# Mutating a minibinder against a bacterial pyrophosphokinase

The target was 2-amino-4-hydroxy-6-hydroxymethyldihydropteridine pyrophosphokinase from Bacteroidota.

Target sequence: MNQAVLLLGSNLGDTFDNLSQARLQLSRQTGKINLASSLYETLPWGFKHENNFLNQVLVLETEFGPLELLNRILKIEEALGRHRDGQGYQARVIDIDILYYNKEIIEDEFLKVPHPLLHERRFTLAPLTEVLPDFIHPVFKEDNKSLLRKCKDNSKVIKVNGL

Starting minibinder: MRTIHLARVSKVNEELEANLTAEIEAESEEELKAKLSEAIPNISEEELDSAMARMMSGQSVVAVFTEDGKLYLIFDKKEN

Predicted starting complex, target first:
């Protein structure tokens, strides 16, 4: 059995339902969800825009290798559909990223693990640190708690309690 | 029937957290607006009207500021 750490994100449509449907499909098609962070809301800068981001980190127990897991994730994203923005460009209602896979370093054309931007994004590090504060990033050799403390992203990321 | 979750945002250990303060059920926009006005102290009518318009346009999360500088999140959560 393998451990995959996933980041779920949605900013279109019913974002709570999108995350709920993503968790349901992941549990049916990829493995057992052992941990789930709180939901985290990122406010648009200036508090003037309509679309907040909603994020959650999952710790998944899976029998699938990293590329098969990725393939299943891509099918789930596609099945949950797309939303057309005001400029006619289609965007997914859900994004599912692989942050870590075991303690592996993967540099494939289609998959990079650890996710190359996780340490730069507060909306990733905050939920990640909630559930895996002491997990060591295999490239930087620092735990997630330390990465969050050093993160220069000033986004207003809000932990949502009681939902 | 519409169910809304209201949360107050505060800073805890240098991080922002939203904690649930009310769960509001309403069958009309007028009832919802009245209940939100009661549940959010010091919200201006202008801010409340803006929040209502954003919820009616389909936003699942709406941020509102009160006149005394408090921040609330309104979650228009759909049932599973």
């Amino acid at each position: 059995m393998n451990q995959a750490v996933l980041l779920l994100g949605s900013n279109l449509g019913d974002t709570f339902d999108n995350l709920s449907q993503a968790r349901l499909q992941l549990s049916r098609q990829t493995g057992k969800i052992n941990l789930a962070s709180s939901l985290y809301e990122t406010l648009p800068w200036g508090f003037k825009h309509e679309n907040n981001f909603l994020n959650q980190v999952l710790v998944l127990e899976t029998e699938f290798g990293p590329l098969e897991l990725l393939n299943r994730i891509l099918k789930i994203e596609e099945a949950l559909g797309r939303h057309r923005d005001g400029q006619g460009y289609q965007a997914r209602v859900i994004d599912i990223d692989i942050l870590y896979y075991n303690k592996e370093i993967i540099e494939d054309e289609f998959l990079k693990v650890p996710h190359p931007l996780l340490h730069e994004r507060r909306f990733t590090l905050a939920p990640l640190t909630e559930v895996l504060p002491d997990f060591i990033h295999p490239v930087f050799k620092e735990d997630n708690k330390s990465l969050l403390r050093k993160c220069k992203d000033n986004s207003k990321v809000i932990k949502v309690n009681g939902l | 029937m519409r169910t809304i979750h209201l949360a107050r945002v505060s800073k805890v250990n240098e991080e922002l957290e939203a904690n649930l303060t009310a769960e509001i059920e309403a069958e009309s926009e007028e009832e919802l607006k009245a209940k939100l006005s009661e549940a959010i102290p010091n919200i201006s009518e202008e801010e409340l009207d803006s929040a209502m318009a954003r919820m009616m346009s389909g936003q699942s999360v709406v941020a509102v500021f009160t006149e005394d500088g408090k921040l609330y999140l309104i979650f228009d959560k759909k049932e599973n």

All structures and binding effects described here came from computation rather than measurement.

## Binder strand 2 and the loops

The first mutant combined H5M, E15D and S60N, and it ranked lower than its parent, the starting design. In the parent, H5 on strand 1 lay against target L163, E15 on strand 2 grazed target L148, and loop residue S60 hydrogen-bonded to target T15. The mutant could not be placed reliably on the target, so the responsible change was unclear, and none was kept.

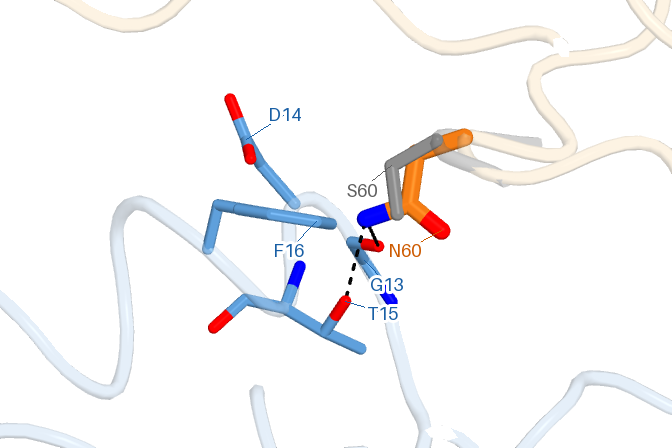
S60N beside target G13, D14, T15 and F16, with the old side chain in gray, the new one in orange and the target's residues in blue. These views use one predicted model apiece and draw its polar contacts as dashes; the description keeps to bonds found in a majority of the models.

With L16N, S50D and E79V, predicted affinity was about unchanged. On strand 2, N16 kept the contact with target I158 and the backbone hydrogen bond to target K159, but lost touch with target K156. On helix 2, D50 formed a new salt bridge with target K48, which binder E47 and R54 also engaged, and loop residue V79 reached target F16 and L163. Gains and losses may have cancelled, and the parent stayed.

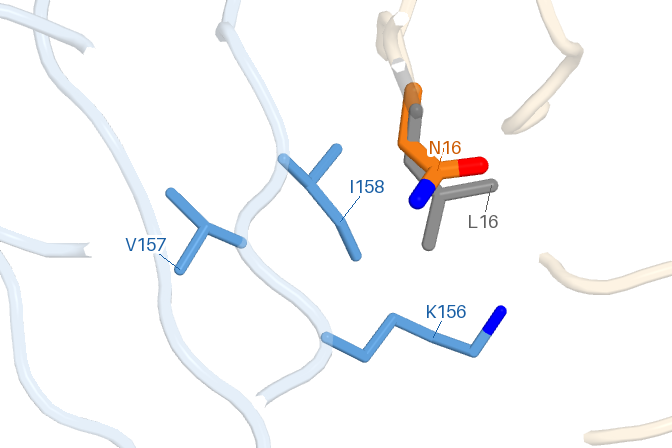
L16N next to target K156, V157 and I158.

E15Q with A18R lowered predicted affinity and was dropped. E15 had been peripheral, but A18 paired its backbone with target K159 and N161, joining strand 2 to the target's strand. No dependable bound structure emerged. Backbone pairing needs a close approach, which a long arginine could plausibly obstruct, although it was not tested alone.

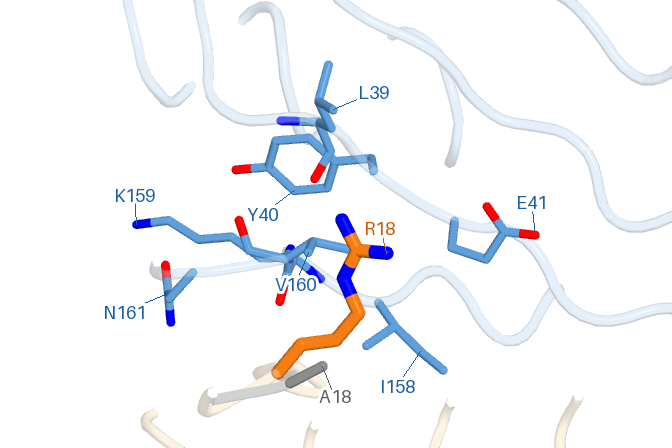
A18R, overlaid on the parent's pose, among target Y40, E41 and I158 through N161.

## Binder strands 2 and 4

The mutant carrying E17K and L73N ranked lower, leaving the parent in place. E17 on strand 2 had rested against target K159 and hydrogen-bonded to target N161, while L73 on strand 4 had touched target E41 and I158. The new binding mode was uncertain. A lysine beside target K159 might be repelled, and asparagine would offer less nonpolar surface than leucine.

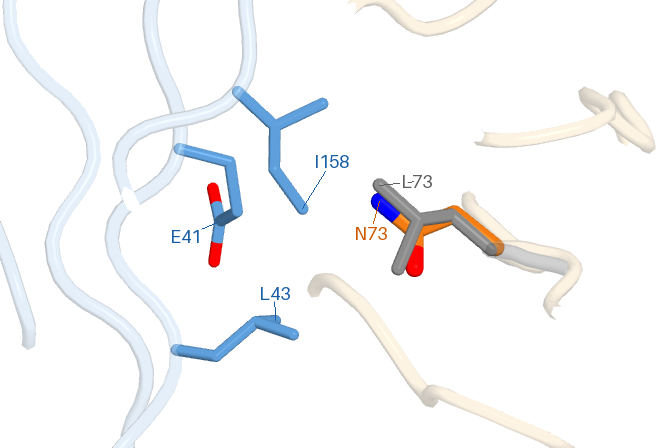
L73N on the parent's pose, with target E41, L43 and I158.

Q59R, F75W and E79R together gave lower predicted affinity and were discarded. Loop residues Q59 and E79 had made no persistent contact, whereas F75 on strand 4 sat against target F16, V160 and L163. Tryptophan may have fitted that patch poorly, but without a trustworthy model of the complex, the new arginines remained suspects too.

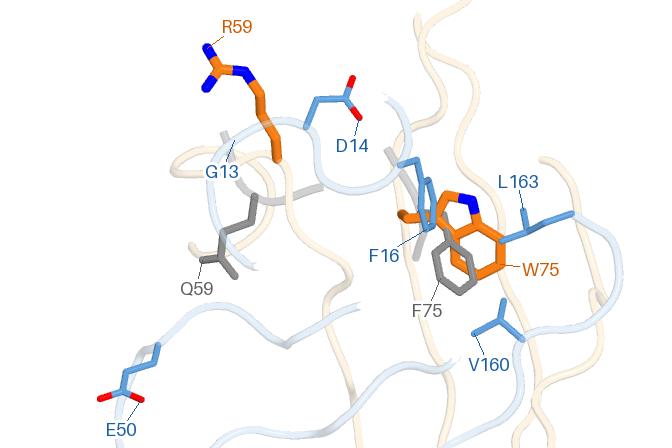
F75W and Q59R with target D14, F16, E50, V160 and L163.

Pairing L16D with S60N raised predicted affinity, and this mutant became the parent. D16 retained leucine's contacts with target K156 and I158 and the backbone bond to target K159, and added a salt bridge to target K156. N60 hydrogen-bonded to target T15 as serine had, and binder A63 gained contact with target L43. The charge pair seemed the likeliest benefit, since the similarly shaped but neutral N16 had lacked it, though neither mutation was isolated.

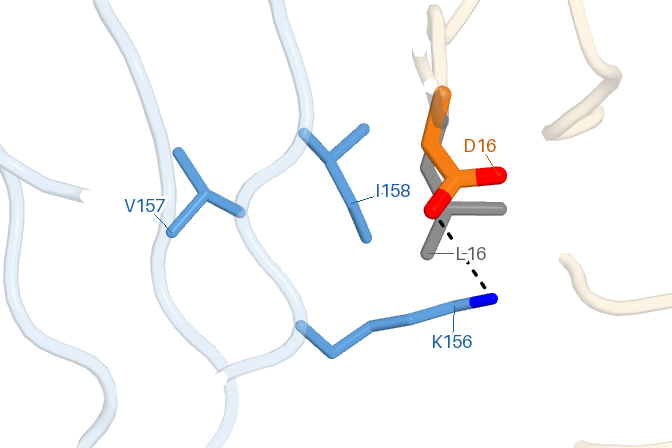
L16D alongside target K156, V157 and I158.

Next came F65I and F75R, which ranked higher and were both carried forward. On strand 3, I65 gave up phenylalanine's contact with target F47. R75 lost target V160, but still lay against target F16 and L163 and added a hydrogen bond to the latter's backbone. Binder L73 also reached target L163. Arginine may suit this spot because its stem can cover nonpolar side chains while its tip bonds to the end of the target chain.

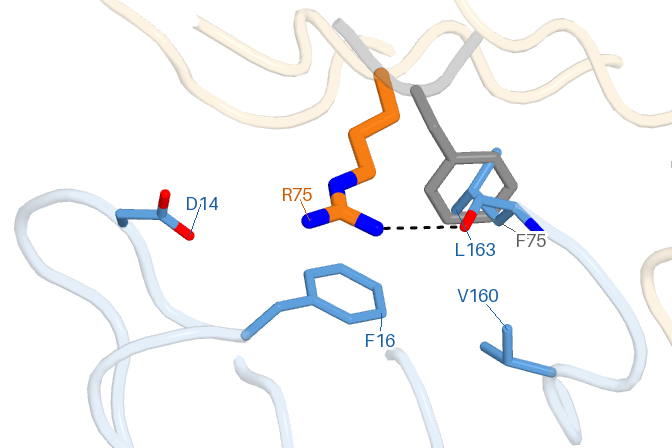
F75R with target D14, F16, V160 and L163.

## Binder helix 2, the Q59 loop and the sheet

Predicted affinity was much lower with E47D and Q59A, so neither was kept. E47 on helix 2 had only brushed target K48, and Q59 had skimmed target E50 and N51. With both side chains shortened, the binder had no well-defined position on the target. Such light contacts did not explain so large a drop.

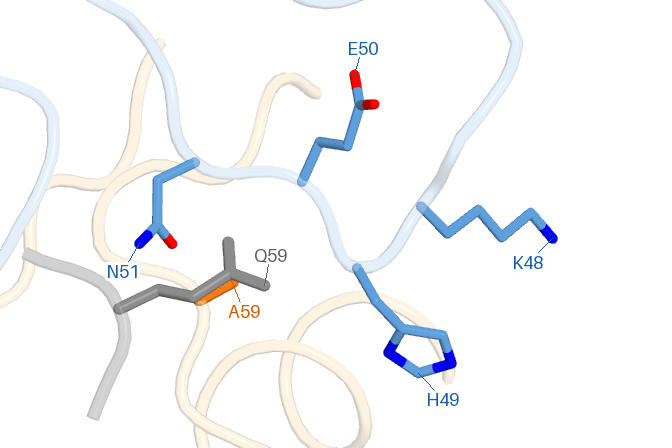
Q59A near target K48, H49, E50 and N51.

The combination of E17L, L20M and L73P ranked far lower and was set aside. In the parent, E17 met target K159 and N161, L20 on the same strand touched target G162, and L73 lay against target E41 and L163. The mutant's placement was unreliable. Proline lacks a backbone NH and probably disturbed strand 4, while leucine at 17 could offer no side-chain hydrogen bond.

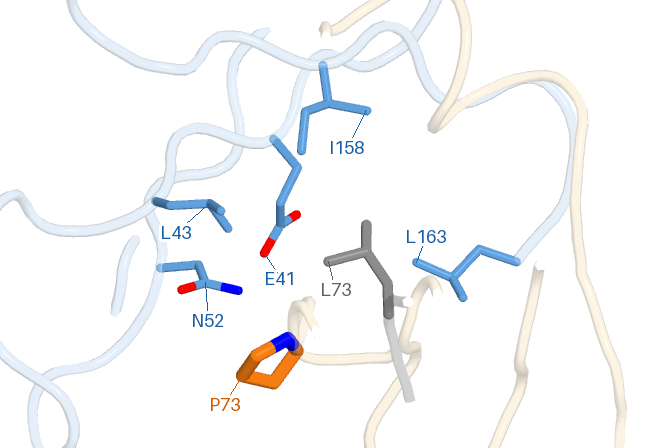
L73P superimposed on the parent's pose, with target E41, L43, N52, I158 and L163.

Q59S plus the reversion R75F ranked far below the parent, which was retained. S59 made only glancing contact with target H49 and N51. F75 recovered target V160 but lost the hydrogen bond to the backbone of target L163. Binder L73 also came away from target E41 and L163, although binder V61 gained contact with target N52. This supported a role for arginine at 75, with the caveat that Q59 had changed as well.

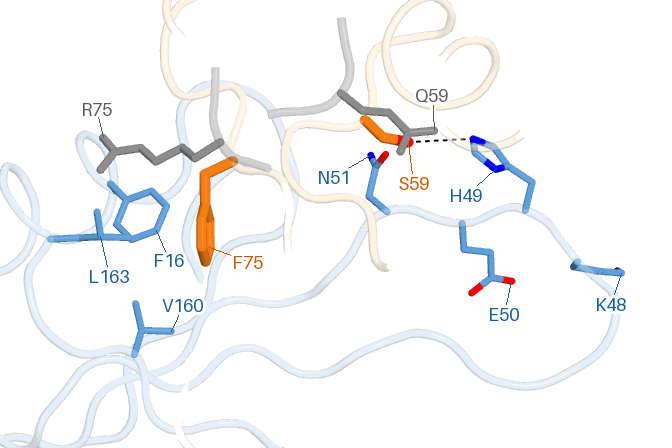
R75F and Q59S with target F16, H49, N51, V160 and L163.

Introducing E17K and E47L sharply lowered predicted affinity, and both were dropped. Each removed a glutamate near a lysine: binder E17 had rested on target K159, and binder E47 had just reached target K48. No convincing complex was predicted. Poorer charge complementarity was a reasonable guess, as was loss of the hydrogen bond to target N161.

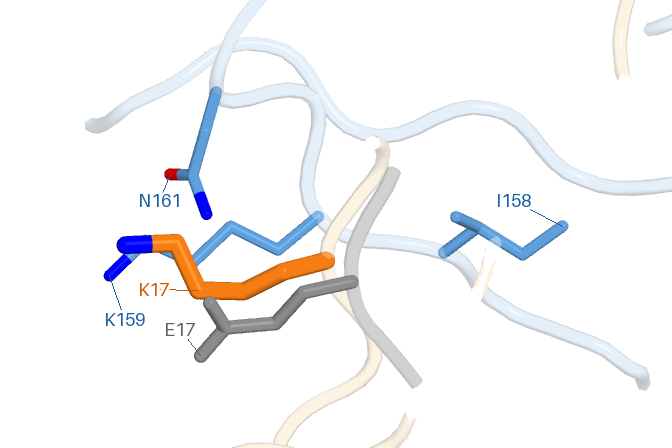
E17K placed on the parent's pose beside target I158, K159 and N161.

R54W with L73F ranked much lower and went no further. R54 on helix 2 had lightly touched target K48, and L73 had fitted against target E41 and L163. Aromatic rings may have been too bulky, though the bound arrangement was too uncertain to show it. Mutants with asparagine, proline or phenylalanine at 73 had now all ranked lower, suggesting that leucine's shape mattered along with its hydrophobicity.

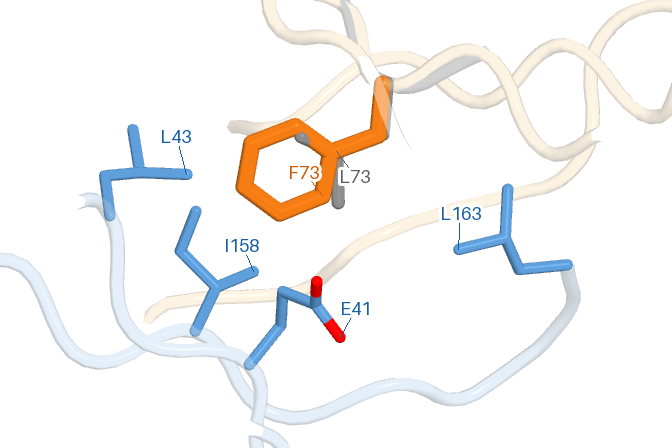
L73F overlaid on the parent's pose, with target E41, L43, I158 and L163.

## Around binder strand 3

For D16I, V61D and R75Y, predicted affinity was far lower, and the parent stayed. V61 on strand 3 had contacted target E41 and L163, with a backbone hydrogen bond to target N52. The mutant could not be positioned with confidence, but each mutation had a plausible cost. Isoleucine could not form the salt bridge to target K156, aspartate would bring like charge near target E41, and tyrosine might miss arginine's bond to target L163.

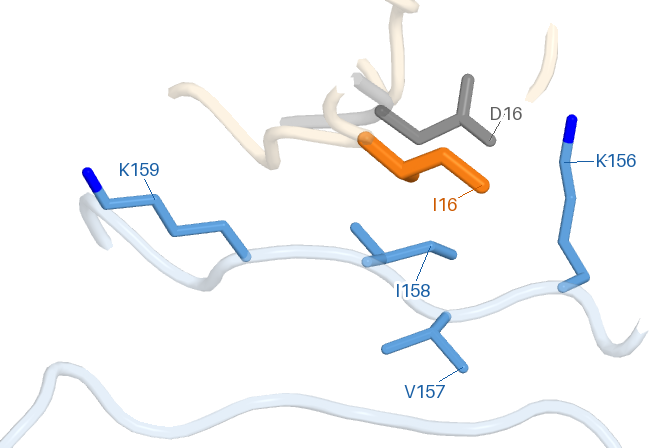
D16I on the parent's pose, next to target K156 through K159.

A mutant with H5Q, N60V and V61T ranked lower and was not adopted. Q5 still touched target L163, while V60 exchanged the hydrogen bond to target T15 for contact with target D14 and F16. T61 gained a hydrogen bond to target E41 but lost target L163, as did binder L73, and binder R75 no longer bonded to that residue's backbone. The new contacts apparently did not make up for those losses.

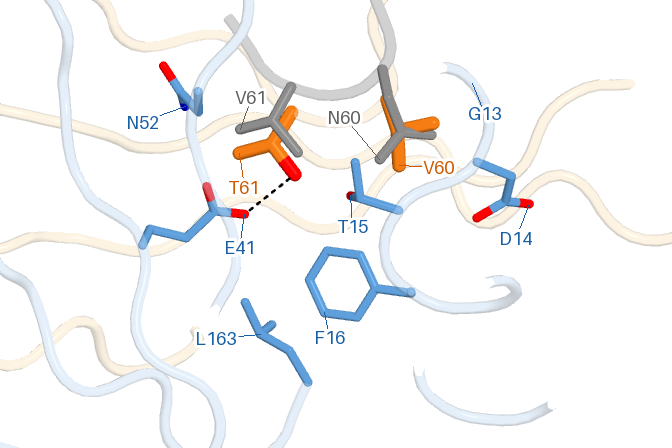
V61T and N60V among target D14, T15, F16, E41, N52 and L163.

L20Y, Q59L and V61Q left predicted affinity much lower, so none was retained. L20 had lain against target G162, Q59 near target E50 and N51, and V61 against target E41 and L163. No clear binding mode was found. Larger residues at 20 and 61 may have crowded the interface, and leucine may have suited the target's polar loop poorly.

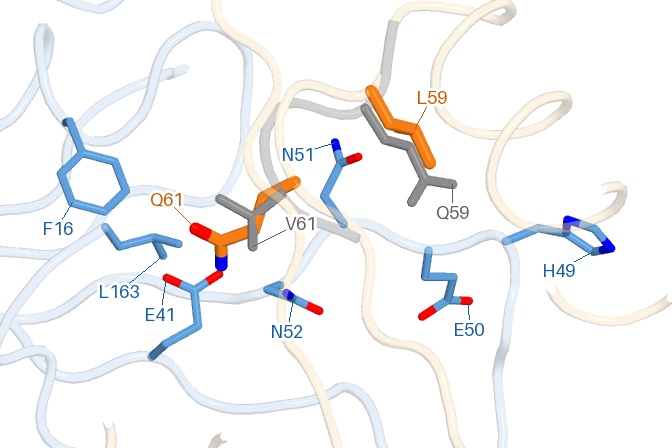
V61Q and Q59L laid over the parent's pose, with target F16, E41, E50, N51, N52 and L163.

## Binder helix 2 and the strand pairing

With S10F, E29D and S50D, the mutant ranked higher and became the parent. Neither position 10 on strand 1 nor position 29 on helix 1 made lasting target contact, before or after. D50 formed a salt bridge with target K48, binder A7 met target L163, and binder L20 gained a backbone bond to target G162. The salt bridge may have helped, but it had also appeared in the second mutant without a net gain, so the extended pairing or indirect effects could have mattered too.

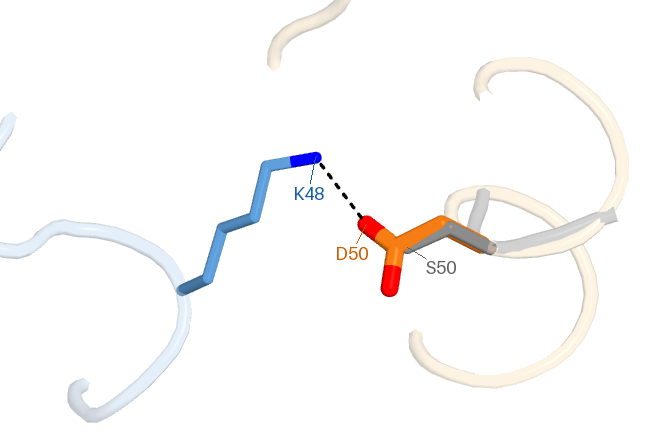
S50D beside target K48.

A18G together with A53E gave far lower predicted affinity and was discarded. Position 53 on helix 2 had no consistent target contact as either residue. G18 kept its backbone bonds to target K159 and N161 but lost that to target G162. Binder H5 and A7 left target L163, and binder V9 left target I158. Meanwhile, binder F10, V12 and N60 picked up target V160, I158 and G13, respectively. Glycine's flexibility may have loosened strand 2 and shifted the sheet, though A53E could have contributed.

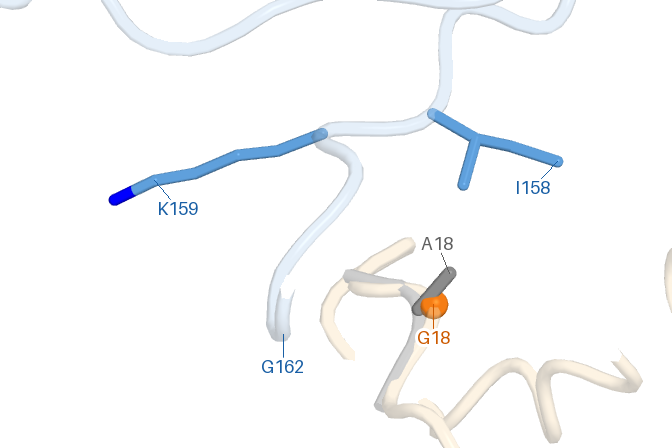
A18G with target I158, K159 and G162.

## The whole interface

The best design carried S10F, L16D, E29D, S50D, S60N, F65I and F75R. It ranked far higher than the starting design, and its interface was predicted with confidence.

Final sequence: MRTIHLARVFKVNEEDEANLTAEIEAESDEELKAKLSEAIPNISEEELDDAMARMMSGQNVVAVITEDGKLYLIRDKKEN

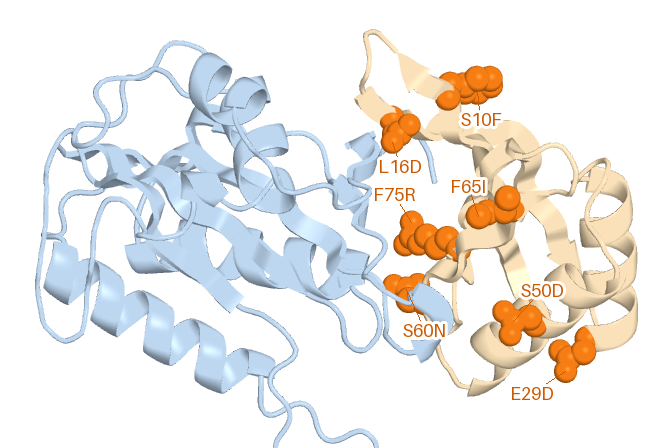
The final complex, with the target in pale blue, the binder in pale orange and side chains that differ from the start as orange spheres.

Because mutations always came in groups, preferences at single positions remained inferences. The predictions favored a binder strand, residues 16 to 20, paired with the backbone of target K159, N161 and G162. Along it, they favored aspartate at 16 facing target K156, glutamate at 17 beside target K159, and a small alanine at 18.

Across the binder's sheet, they favored aliphatic V61 and L73 against target E41 and L163, and arginine at 75 to combine packing near target F16 with a bond to the backbone of target L163. At the rim, the preferred residues were glutamine at 59, a hydrogen-bonding side chain at 60 for target T15, and acids at 47 and 50 for target K48.

The changes to avoid, by these predictions, were glycine or a long side chain at 18, proline or an aromatic or polar residue at 73, polar replacements at 61, aromatics in place of R75, and like charges facing target K159 or E41.